A methionine on a helical face of the TnpV protein from Emergencia sp. 1XD21-10 sat at the middle of this binding site, with a leucine one turn away and charged side chains on either flank. The binder was a nanobody (VHH). All structures were predictions, and each mutation's effect on binding was estimated from the modelled interface rather than measured.

Target sequence: MNKRKISGERRKRMDLQKEEISYRKMGNVYLPEFQEDSEELIMEETVGKYGMMRARFLYEEKGATYSSMNLQGTLLPHLKEVNQTAEEMREMLIQKRVEALGLSEEMKNENPIKWVSSMQQITMEVENAIERELITI

Starting nanobody: QVQLQESGGGLVQPGGSLRLSCAASGDISKIDLMGWYRQSPGKQRELVATILNSGRANHVYSVKGRFTISRENAKNAWYLQMNSLKPEDTGVYYCHAFVIDEPYSWGQGTQVTVSS

Here is the predicted structure of the unmutated complex.
């Protein structure tokens, strides 16, 4: 079964999972358990990419903290706040790196392959920094 | 390079307050993010709070509502206001300056002890 078919099944399961999934209800918050890859897509839609990464780290490496925050109803707000900070950091650092390396719209038009590879490298550097400074702490 | 120096630690009763300061010198215009970390005995260093150049701050759950990271641009200084201190907050507190593509900068640390 290819990954695209799995993605389609994830969307269908997400609709059904509001009725059949196992979840923890803490106050007014329902959070899916990290059981399969489809649960990551549901989490990402709720708290954003970096919120999902933070949730997975807490669940896997700091389970007591995860459970406490979930029990107190503070997990979702924390994950959304981390995501907002991470998205701002991403934009700031990418812009700084683009300026430092002289990457421009002219370069994008004149040498799109080099521009794309440079942007991919910058993005990887920035994502690694975000993970170290905000996610896996 | 950026040089960092923490101050403001000390011994305090539970429920008390402290204000930590981090003074930066050197190439401070390059700093992308400042953070406060702490290390309790026998544990790994952990994040407490961060602040971006925009002023956007993030605090870990265990200190949210009690601690506030801030900065004072005129003095090239960052602060951690710590209220409602608990024994669990005991540890060495480090300020951290992050500059993308440069070695991490850390201060020497300042001891915070919360004991009854």
């Amino acid at each position: 079964m290819n990954k695209r078919k799995i993605s389609g099944e994830r969307r269908k399961r997400m609709d059904l999972q509001k009725e059949e999934i196992s979840y923890r209800k803490m106050g007014n918050v329902y959070l899916p358990e990290f059981q399969e890859d489809s649960e990551e897509l549901i989490m990402e839609e709720t708290v954003g990419k970096y919120g999902m990464m933070r949730a997975r780290f807490l669940y896997e490496e700091k389970g007591a903290t995860y459970s406490s925050m979930n029990l107190q109803g503070t997990l979702l707000p924390h994950l959304k706040e981390v995501n907002q900070t991470a998205e701002e950091m991403r934009e700031m650092l990418i812009q700084k790196r683009v300026e430092a390396l002289g990457l421009s719209e002219e370069m994008k038009n004149e040498n799109p392959i080099k521009w794309v590879s440079s942007m991919q490298q910058i993005t990887m550097e920035v994502e690694n920094a975000i993970e170290r400074e905000l996610i896996t702490i | 390079q950026v040089q960092l120096q923490e101050s403001g630690g000390g011994l305090v009763q539970p429920g008390g307050s402290l204000r930590l300061s981090c003074a930066a010198s050197g190439d401070i215009s390059k700093i992308d993010l400042m953070g406060w970390y702490r290390q309790s005995p026998g544990k790994q260093r952990e994040l407490v709070a961060t602040i971006l150049n925009s002023g956007r701050a993030n605090h870990v759950y265990s200190v949210k509502g009690r601690f506030t990271i801030s900065r004072e641009n005129a003095k090239n200084a960052w602060y951690l206001q710590m209220n409602s201190l608990k024994p669990e907050d005991t540890g060495v507190y480090y300020c951290h300056a992050f500059v993308i593509d440069e070695p991490y900068s850390w201060g020497q640390g300042t001891q915070v002890t919360v004991s009854s």

In the starting model, the nanobody's Leu33, Leu52 and Phe98, one from each CDR loop, converged on that methionine, Met89. Each step mutated the current lead, the best nanobody up to that point.

Step 1 made L52H in CDR2, where the leucine lay against the target's Thr85, Glu88 and Met89. The variant ranked far worse than the starting design. No reliable binding pose emerged, but a polar, flat imidazole was plausibly a poor substitute for an aliphatic side chain beside methionine.

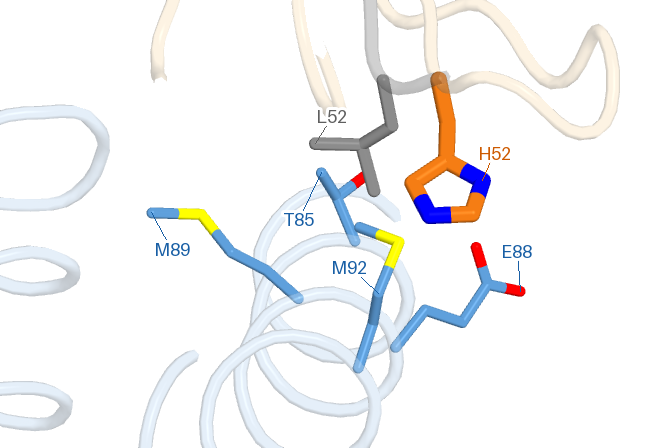
L52H is shown with the old side chain in gray, the new one in orange, and target residues Thr85, Glu88, Met89 and Met92 in blue. Only one of the repeated predictions is pictured each time, with dashes for its possible hydrogen bonds; some don't hold up in repeat predictions, and the text doesn't count them.

Step 2 combined S54Y/H59F in CDR2. Ser54 had hydrogen-bonded to the target's Glu88, while His59 only grazed its Glu81. The pair ranked worse, and its placement was uncertain. Tyrosine may have been too bulky to keep serine's bond, though neither mutation was tested alone.

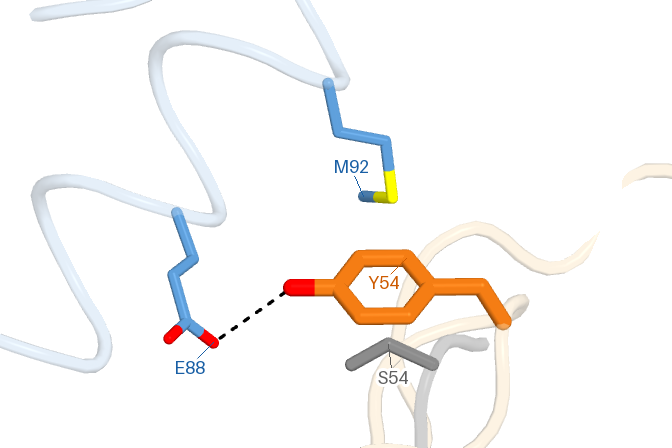
S54Y is shown beside target residues Glu88 and Met92.

In step 3, L52R replaced the leucine that touched the target's Thr85, Glu88 and Met89. It ranked far worse, with no dependable pose. Arginine could in principle have paired with Glu88, but putting a charge against Met89 probably cost more than that offered.

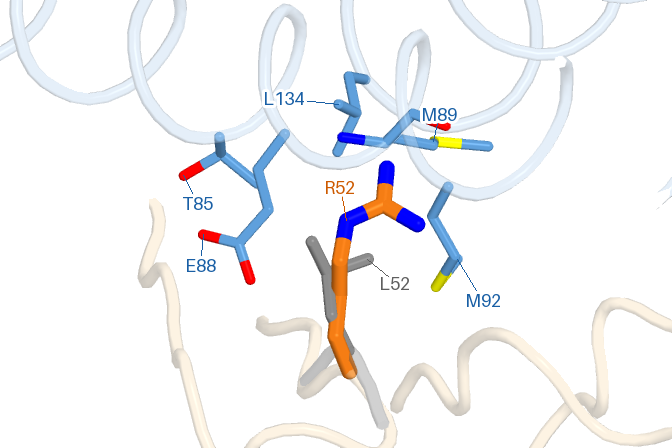
L52R is overlaid on the earlier design's pose, with target residues Thr85, Glu88, Met89, Met92 and Leu134.

Step 4, L33R/F98H, changed two residues touching the target's Met89: Leu33 in CDR1 and Phe98 in CDR3, which also met target Leu93, Ala129 and Glu133. This design ranked far worse and could not be placed with confidence. Making a hydrophobic cluster polar was the likely cause, with each mutation's share unknown.

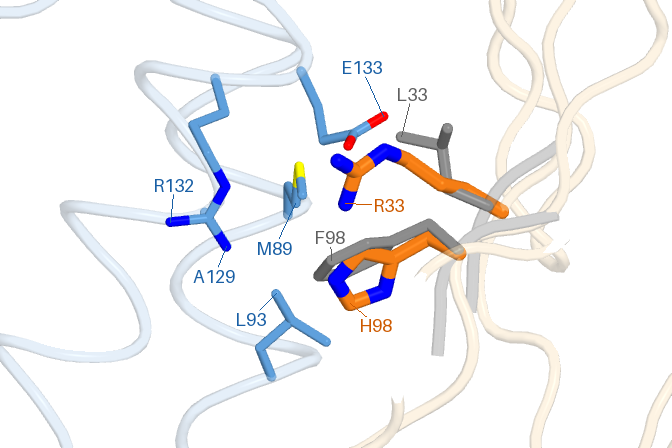
L33R/F98H is overlaid on the earlier design's pose, with target residues Met89, Leu93, Ala129, Arg132 and Glu133.

Step 5 introduced D32E in CDR1, whose aspartate rested against the target's Leu93 and Lys96 and formed a salt bridge with the lysine. The result ranked far worse, leaving no trustworthy pose. Since the charge was unchanged, the extra methylene probably spoiled a close geometric fit.

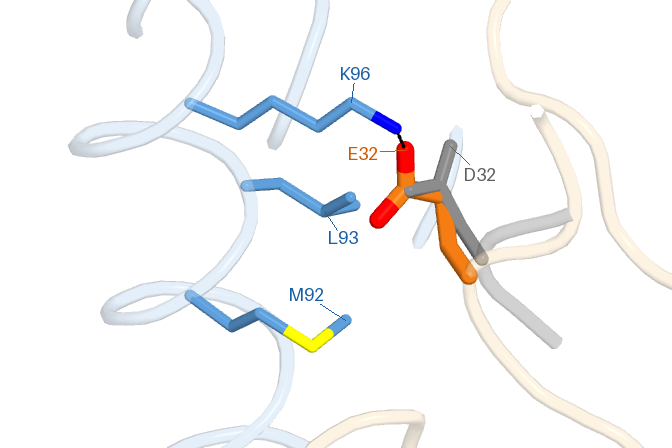
D32E is shown with target residues Met92, Leu93 and Lys96.

Step 6 made I100V in CDR3, where the isoleucine nestled among the target's Leu93, Lys96, Arg97 and Val126. Valine ranked far worse. Its contacts were unresolved, but being one carbon shorter, it may have underfilled that space.

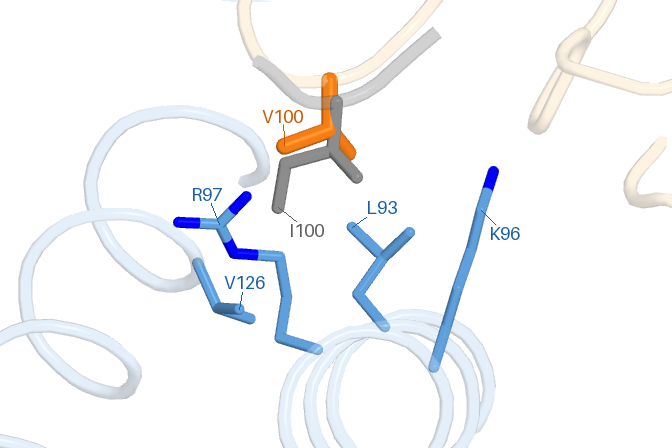
I100V is shown among target residues Leu93, Lys96, Arg97 and Val126.

Step 7 paired L52F/Y104A. Leu52 had covered the target's Thr85, Glu88 and Met89, and Tyr104 in CDR3 had leaned on and hydrogen-bonded to its Arg132. The combination ranked worse, and the complex was poorly defined. Crowding by the phenyl ring, loss of the tyrosine's contacts, or both could have been responsible.

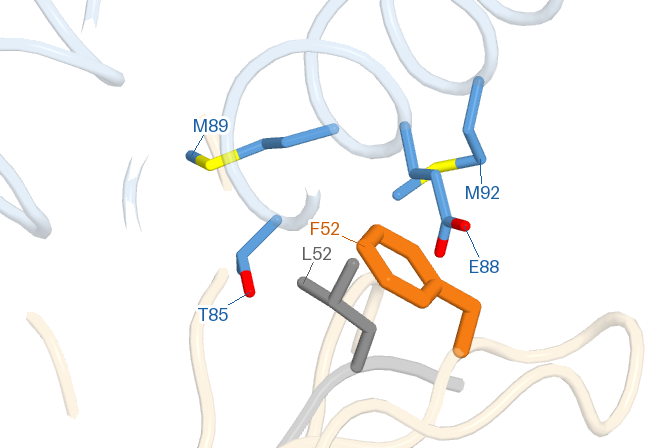
L52F is shown against target residues Thr85, Glu88, Met89 and Met92.

In step 8, F98Y added a hydroxyl to the ring contacting the target's Met89, Leu93, Ala129 and Glu133. It ranked about the same and was not kept. Tyrosine retained those partners except Leu93, while the nanobody's Ile100 lost touch with target Val126. Preserving the aromatic ring apparently preserved most of the useful packing.

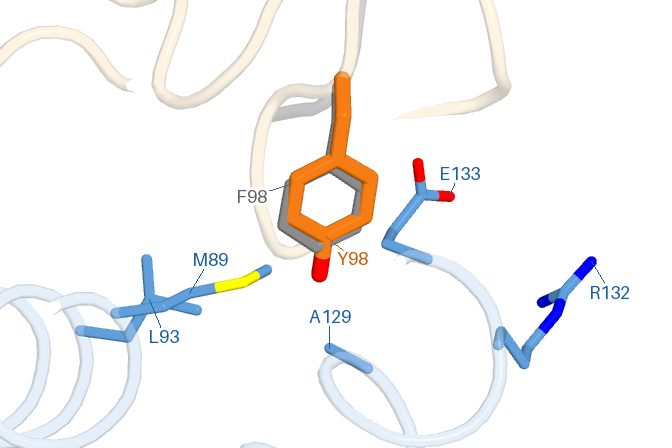
F98Y is shown with target residues Met89, Leu93, Ala129, Arg132 and Glu133.

Step 9 made R56H in CDR2. The arginine had stretched along the target's Gln84, Thr85 and Glu88, forming a salt bridge with the glutamate. Histidine ranked worse. It touched the same residues and hydrogen-bonded to Thr85 and Glu88, which suggested that such bonds did not make up for the charge pair.

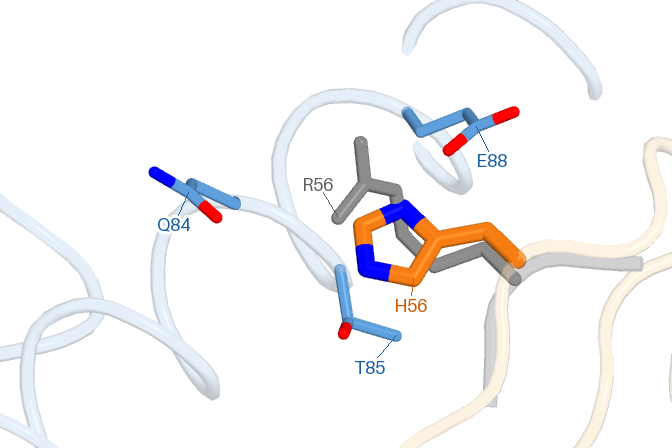
R56H is shown beside target residues Gln84, Thr85 and Glu88.

Step 10, D32F/L52I, replaced the aspartate at the target's Leu93 and Lys96 and the leucine at its Thr85, Glu88 and Met89. The variant ranked far worse and gave no credible pose. Phenylalanine could not form the salt bridge, and isoleucine's branching may have fitted poorly, but their effects could not be separated.

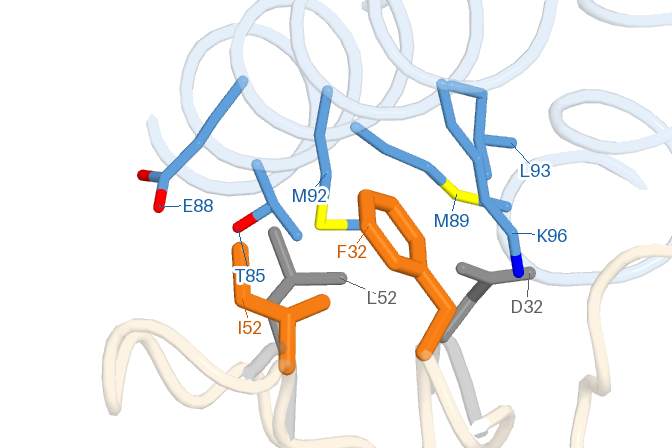
D32F/L52I is overlaid on the earlier design's pose, with target residues Thr85, Glu88, Met89, Met92, Leu93 and Lys96.

Step 11 introduced E102L at a CDR3 position with no consistent target contact. It ranked better and became the current lead. Leucine made no lasting contact either, but the nanobody's Asp101 no longer sat close to the target's like-charged Glu125. Reduced repulsion between the loop and this acidic spot was a plausible explanation.

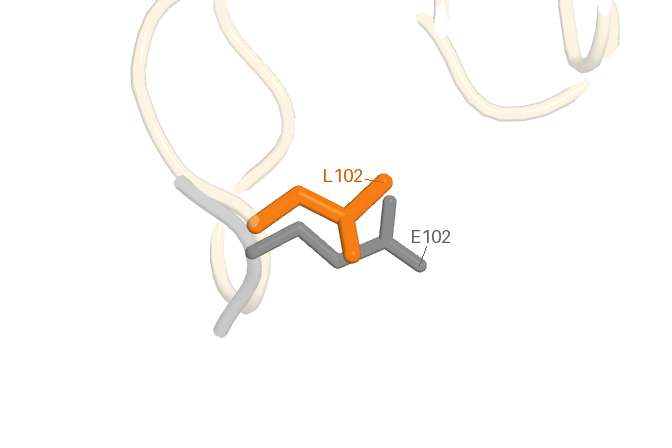
E102L is shown with no target residue near enough to draw.

Step 12 made R56P. In the current lead, Arg56 lay along the target's Gln84, Thr85 and Glu88, with a hydrogen bond to Gln84 and a salt bridge to Glu88. With proline, the design ranked worse. Only packing against Glu88 remained, and the nanobody's Asp101 again approached target Glu125. As with histidine, losing the long, positive side chain probably mattered.

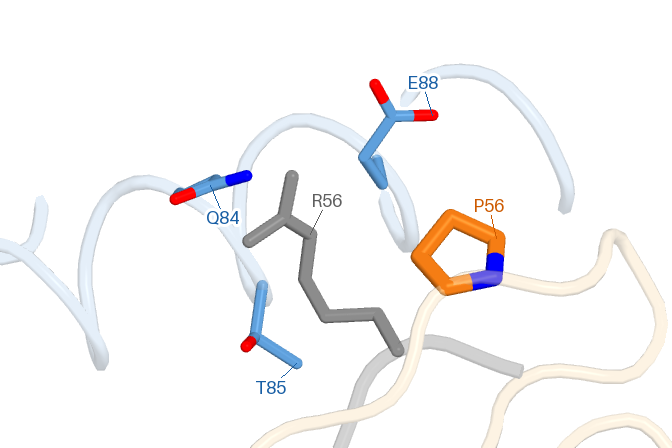
R56P is shown with target residues Gln84, Thr85 and Glu88.

In step 13, N53S shortened a CDR2 residue that just brushed the target's Met92. This ranked better and was carried forward with E102L. Serine's contact was equally faint, although the nanobody's Ile100 regained a contact with target Lys96 that had lapsed. The local contacts did not explain the gain.

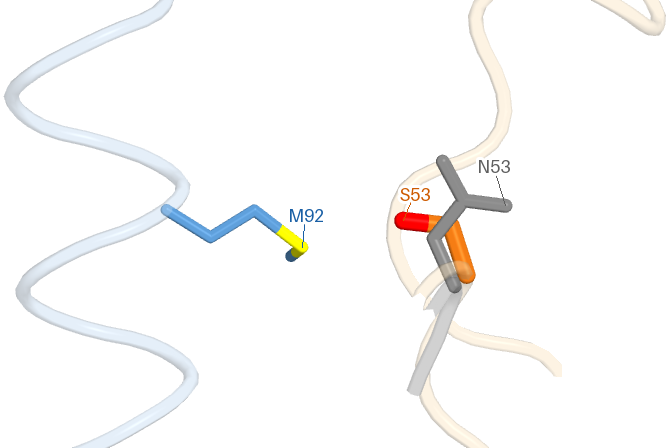
N53S is shown near target residue Met92.

Step 14 made I100W, at the isoleucine set among the target's Leu93, Lys96, Arg97 and Val126. It ranked far worse than the current lead. Tryptophan traded Lys96 for target Glu125. Elsewhere, the nanobody lost Lys30's backbone hydrogen bond to target Lys96, Arg56's contact with target Thr85 and Asp101's salt bridge to target Arg97, while its framework picked up new contacts. The large indole appeared to have shifted the nanobody's whole seating.

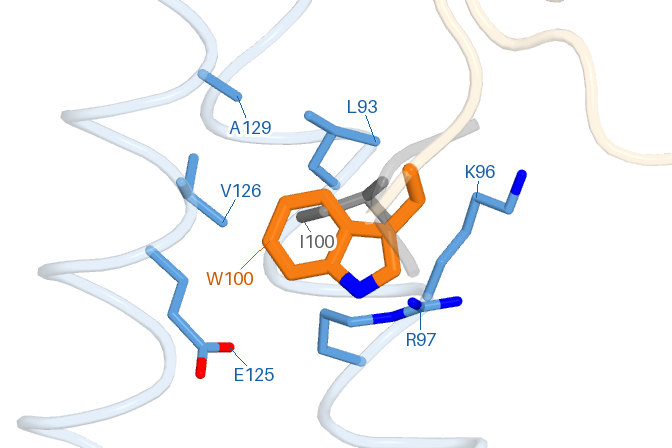
I100W is shown among target residues Leu93, Lys96, Arg97, Glu125, Val126 and Ala129.

Step 15 repeated D32E on the current lead, where Asp32 still touched the target's Leu93 and paired with its Lys96. Again it ranked far worse, without a reliable pose. Seeing this in two backgrounds strengthened the inference that side-chain length mattered here.

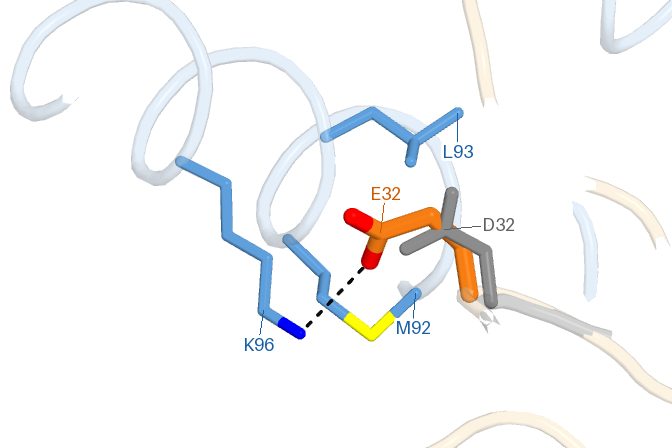
D32E is shown beside target residues Met92, Leu93 and Lys96.

Step 16 combined K30S/S54T. Lys30 in CDR1 had made a backbone hydrogen bond to the target's Lys96, and Ser54 had bonded to its Glu88. The pair ranked better, and both were kept. Both bonds survived, and Thr54 added packing against target Glu88 and Met92, though Ile100 slipped off target Lys96. Threonine's extra methyl may have filled a space too small for tyrosine, but its contribution was not isolated.

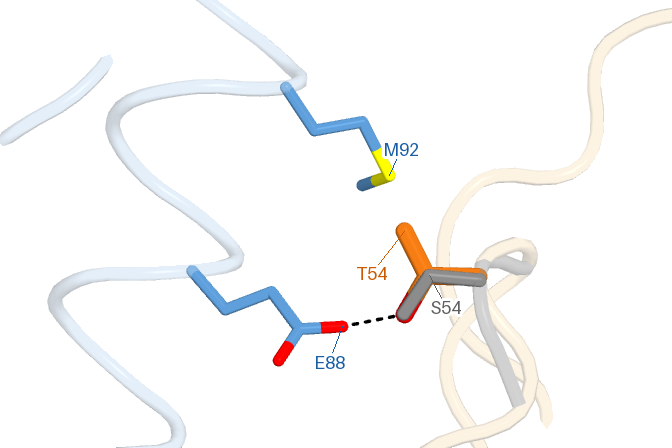
S54T is shown with target residues Glu88 and Met92.

Step 17 made N58H/P103G. Asn58 in CDR2 had touched and hydrogen-bonded to the target's Thr85, whereas Pro103 in CDR3 had no stable partner. Ranking better, this design became the current lead. His58 instead rested on and hydrogen-bonded to target Glu81, and Gly103 still made no steady contact. Ile100 recovered target Lys96, while Asp101 lost its salt bridge to target Arg97. The new bond or a more flexible CDR3 could have helped.

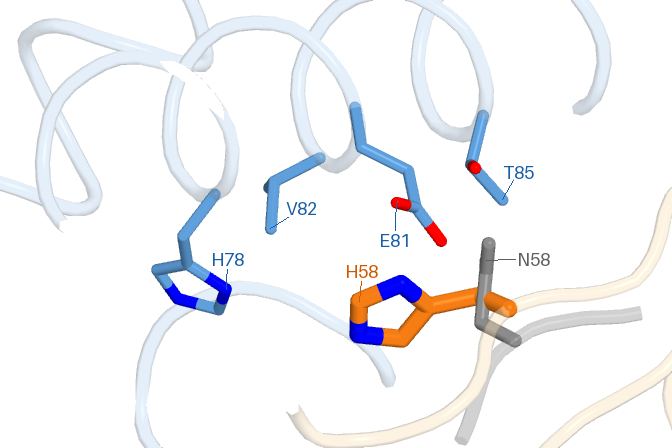
N58H is shown with target residues His78, Glu81, Val82 and Thr85.

Step 18, L52F/H58Q, changed the leucine over the target's Thr85, Glu88 and Met89 and the histidine bonded to its Glu81. It ranked far worse, and its pose was uncertain. Both designs containing Phe52 had lost ground, consistent with crowding, but each carried a second mutation.

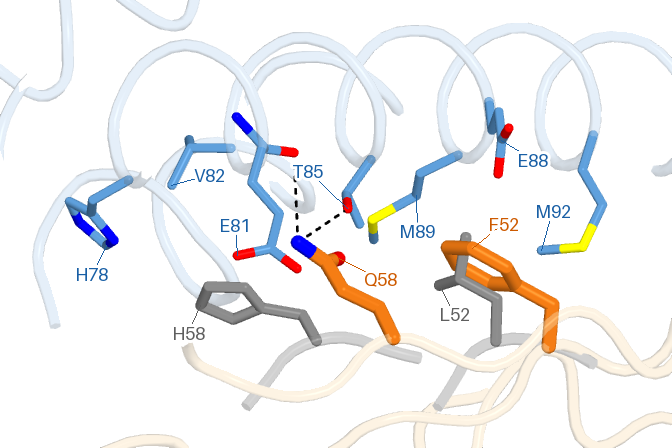
L52F/H58Q is shown with target residues His78, Glu81, Val82, Thr85, Glu88, Met89 and Met92.

The best design overall came from step 17 and carried K30S/N53S/S54T/N58H/E102L/P103G. It ranked far better than the start, with a confidently predicted interface.

Final nanobody: QVQLQESGGGLVQPGGSLRLSCAASGDISSIDLMGWYRQSPGKQRELVATILSTGRAHHVYSVKGRFTISRENAKNAWYLQMNSLKPEDTGVYYCHAFVIDLGYSWGQGTQVTVSS

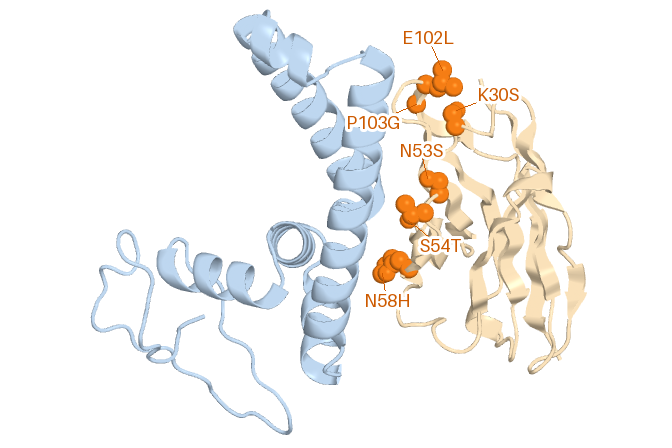
The final complex is shown with the target in pale blue, the nanobody in pale orange, and side chains that differ from the start as orange spheres.

The predictions favored a binder that surrounded the target's Met89 with hydrophobic side chains: leucine at 52, probably leucine at 33, and phenylalanine or tyrosine at 98. Near target Leu93 and Lys96, they favored precise sizes, with aspartate at binder position 32 and isoleucine at 100. Target Glu88 was best served by arginine at 56 and, less certainly, a small hydroxyl residue at 54, while histidine at 58 offered a partner for target Glu81. Predicted gains came around the edges of this core, including removal of a negative charge at binder position 102. The changes to avoid were polar or charged residues in the methionine cluster, a longer acid at 32, a smaller or much larger residue at 100, and loss of the arginine at 56.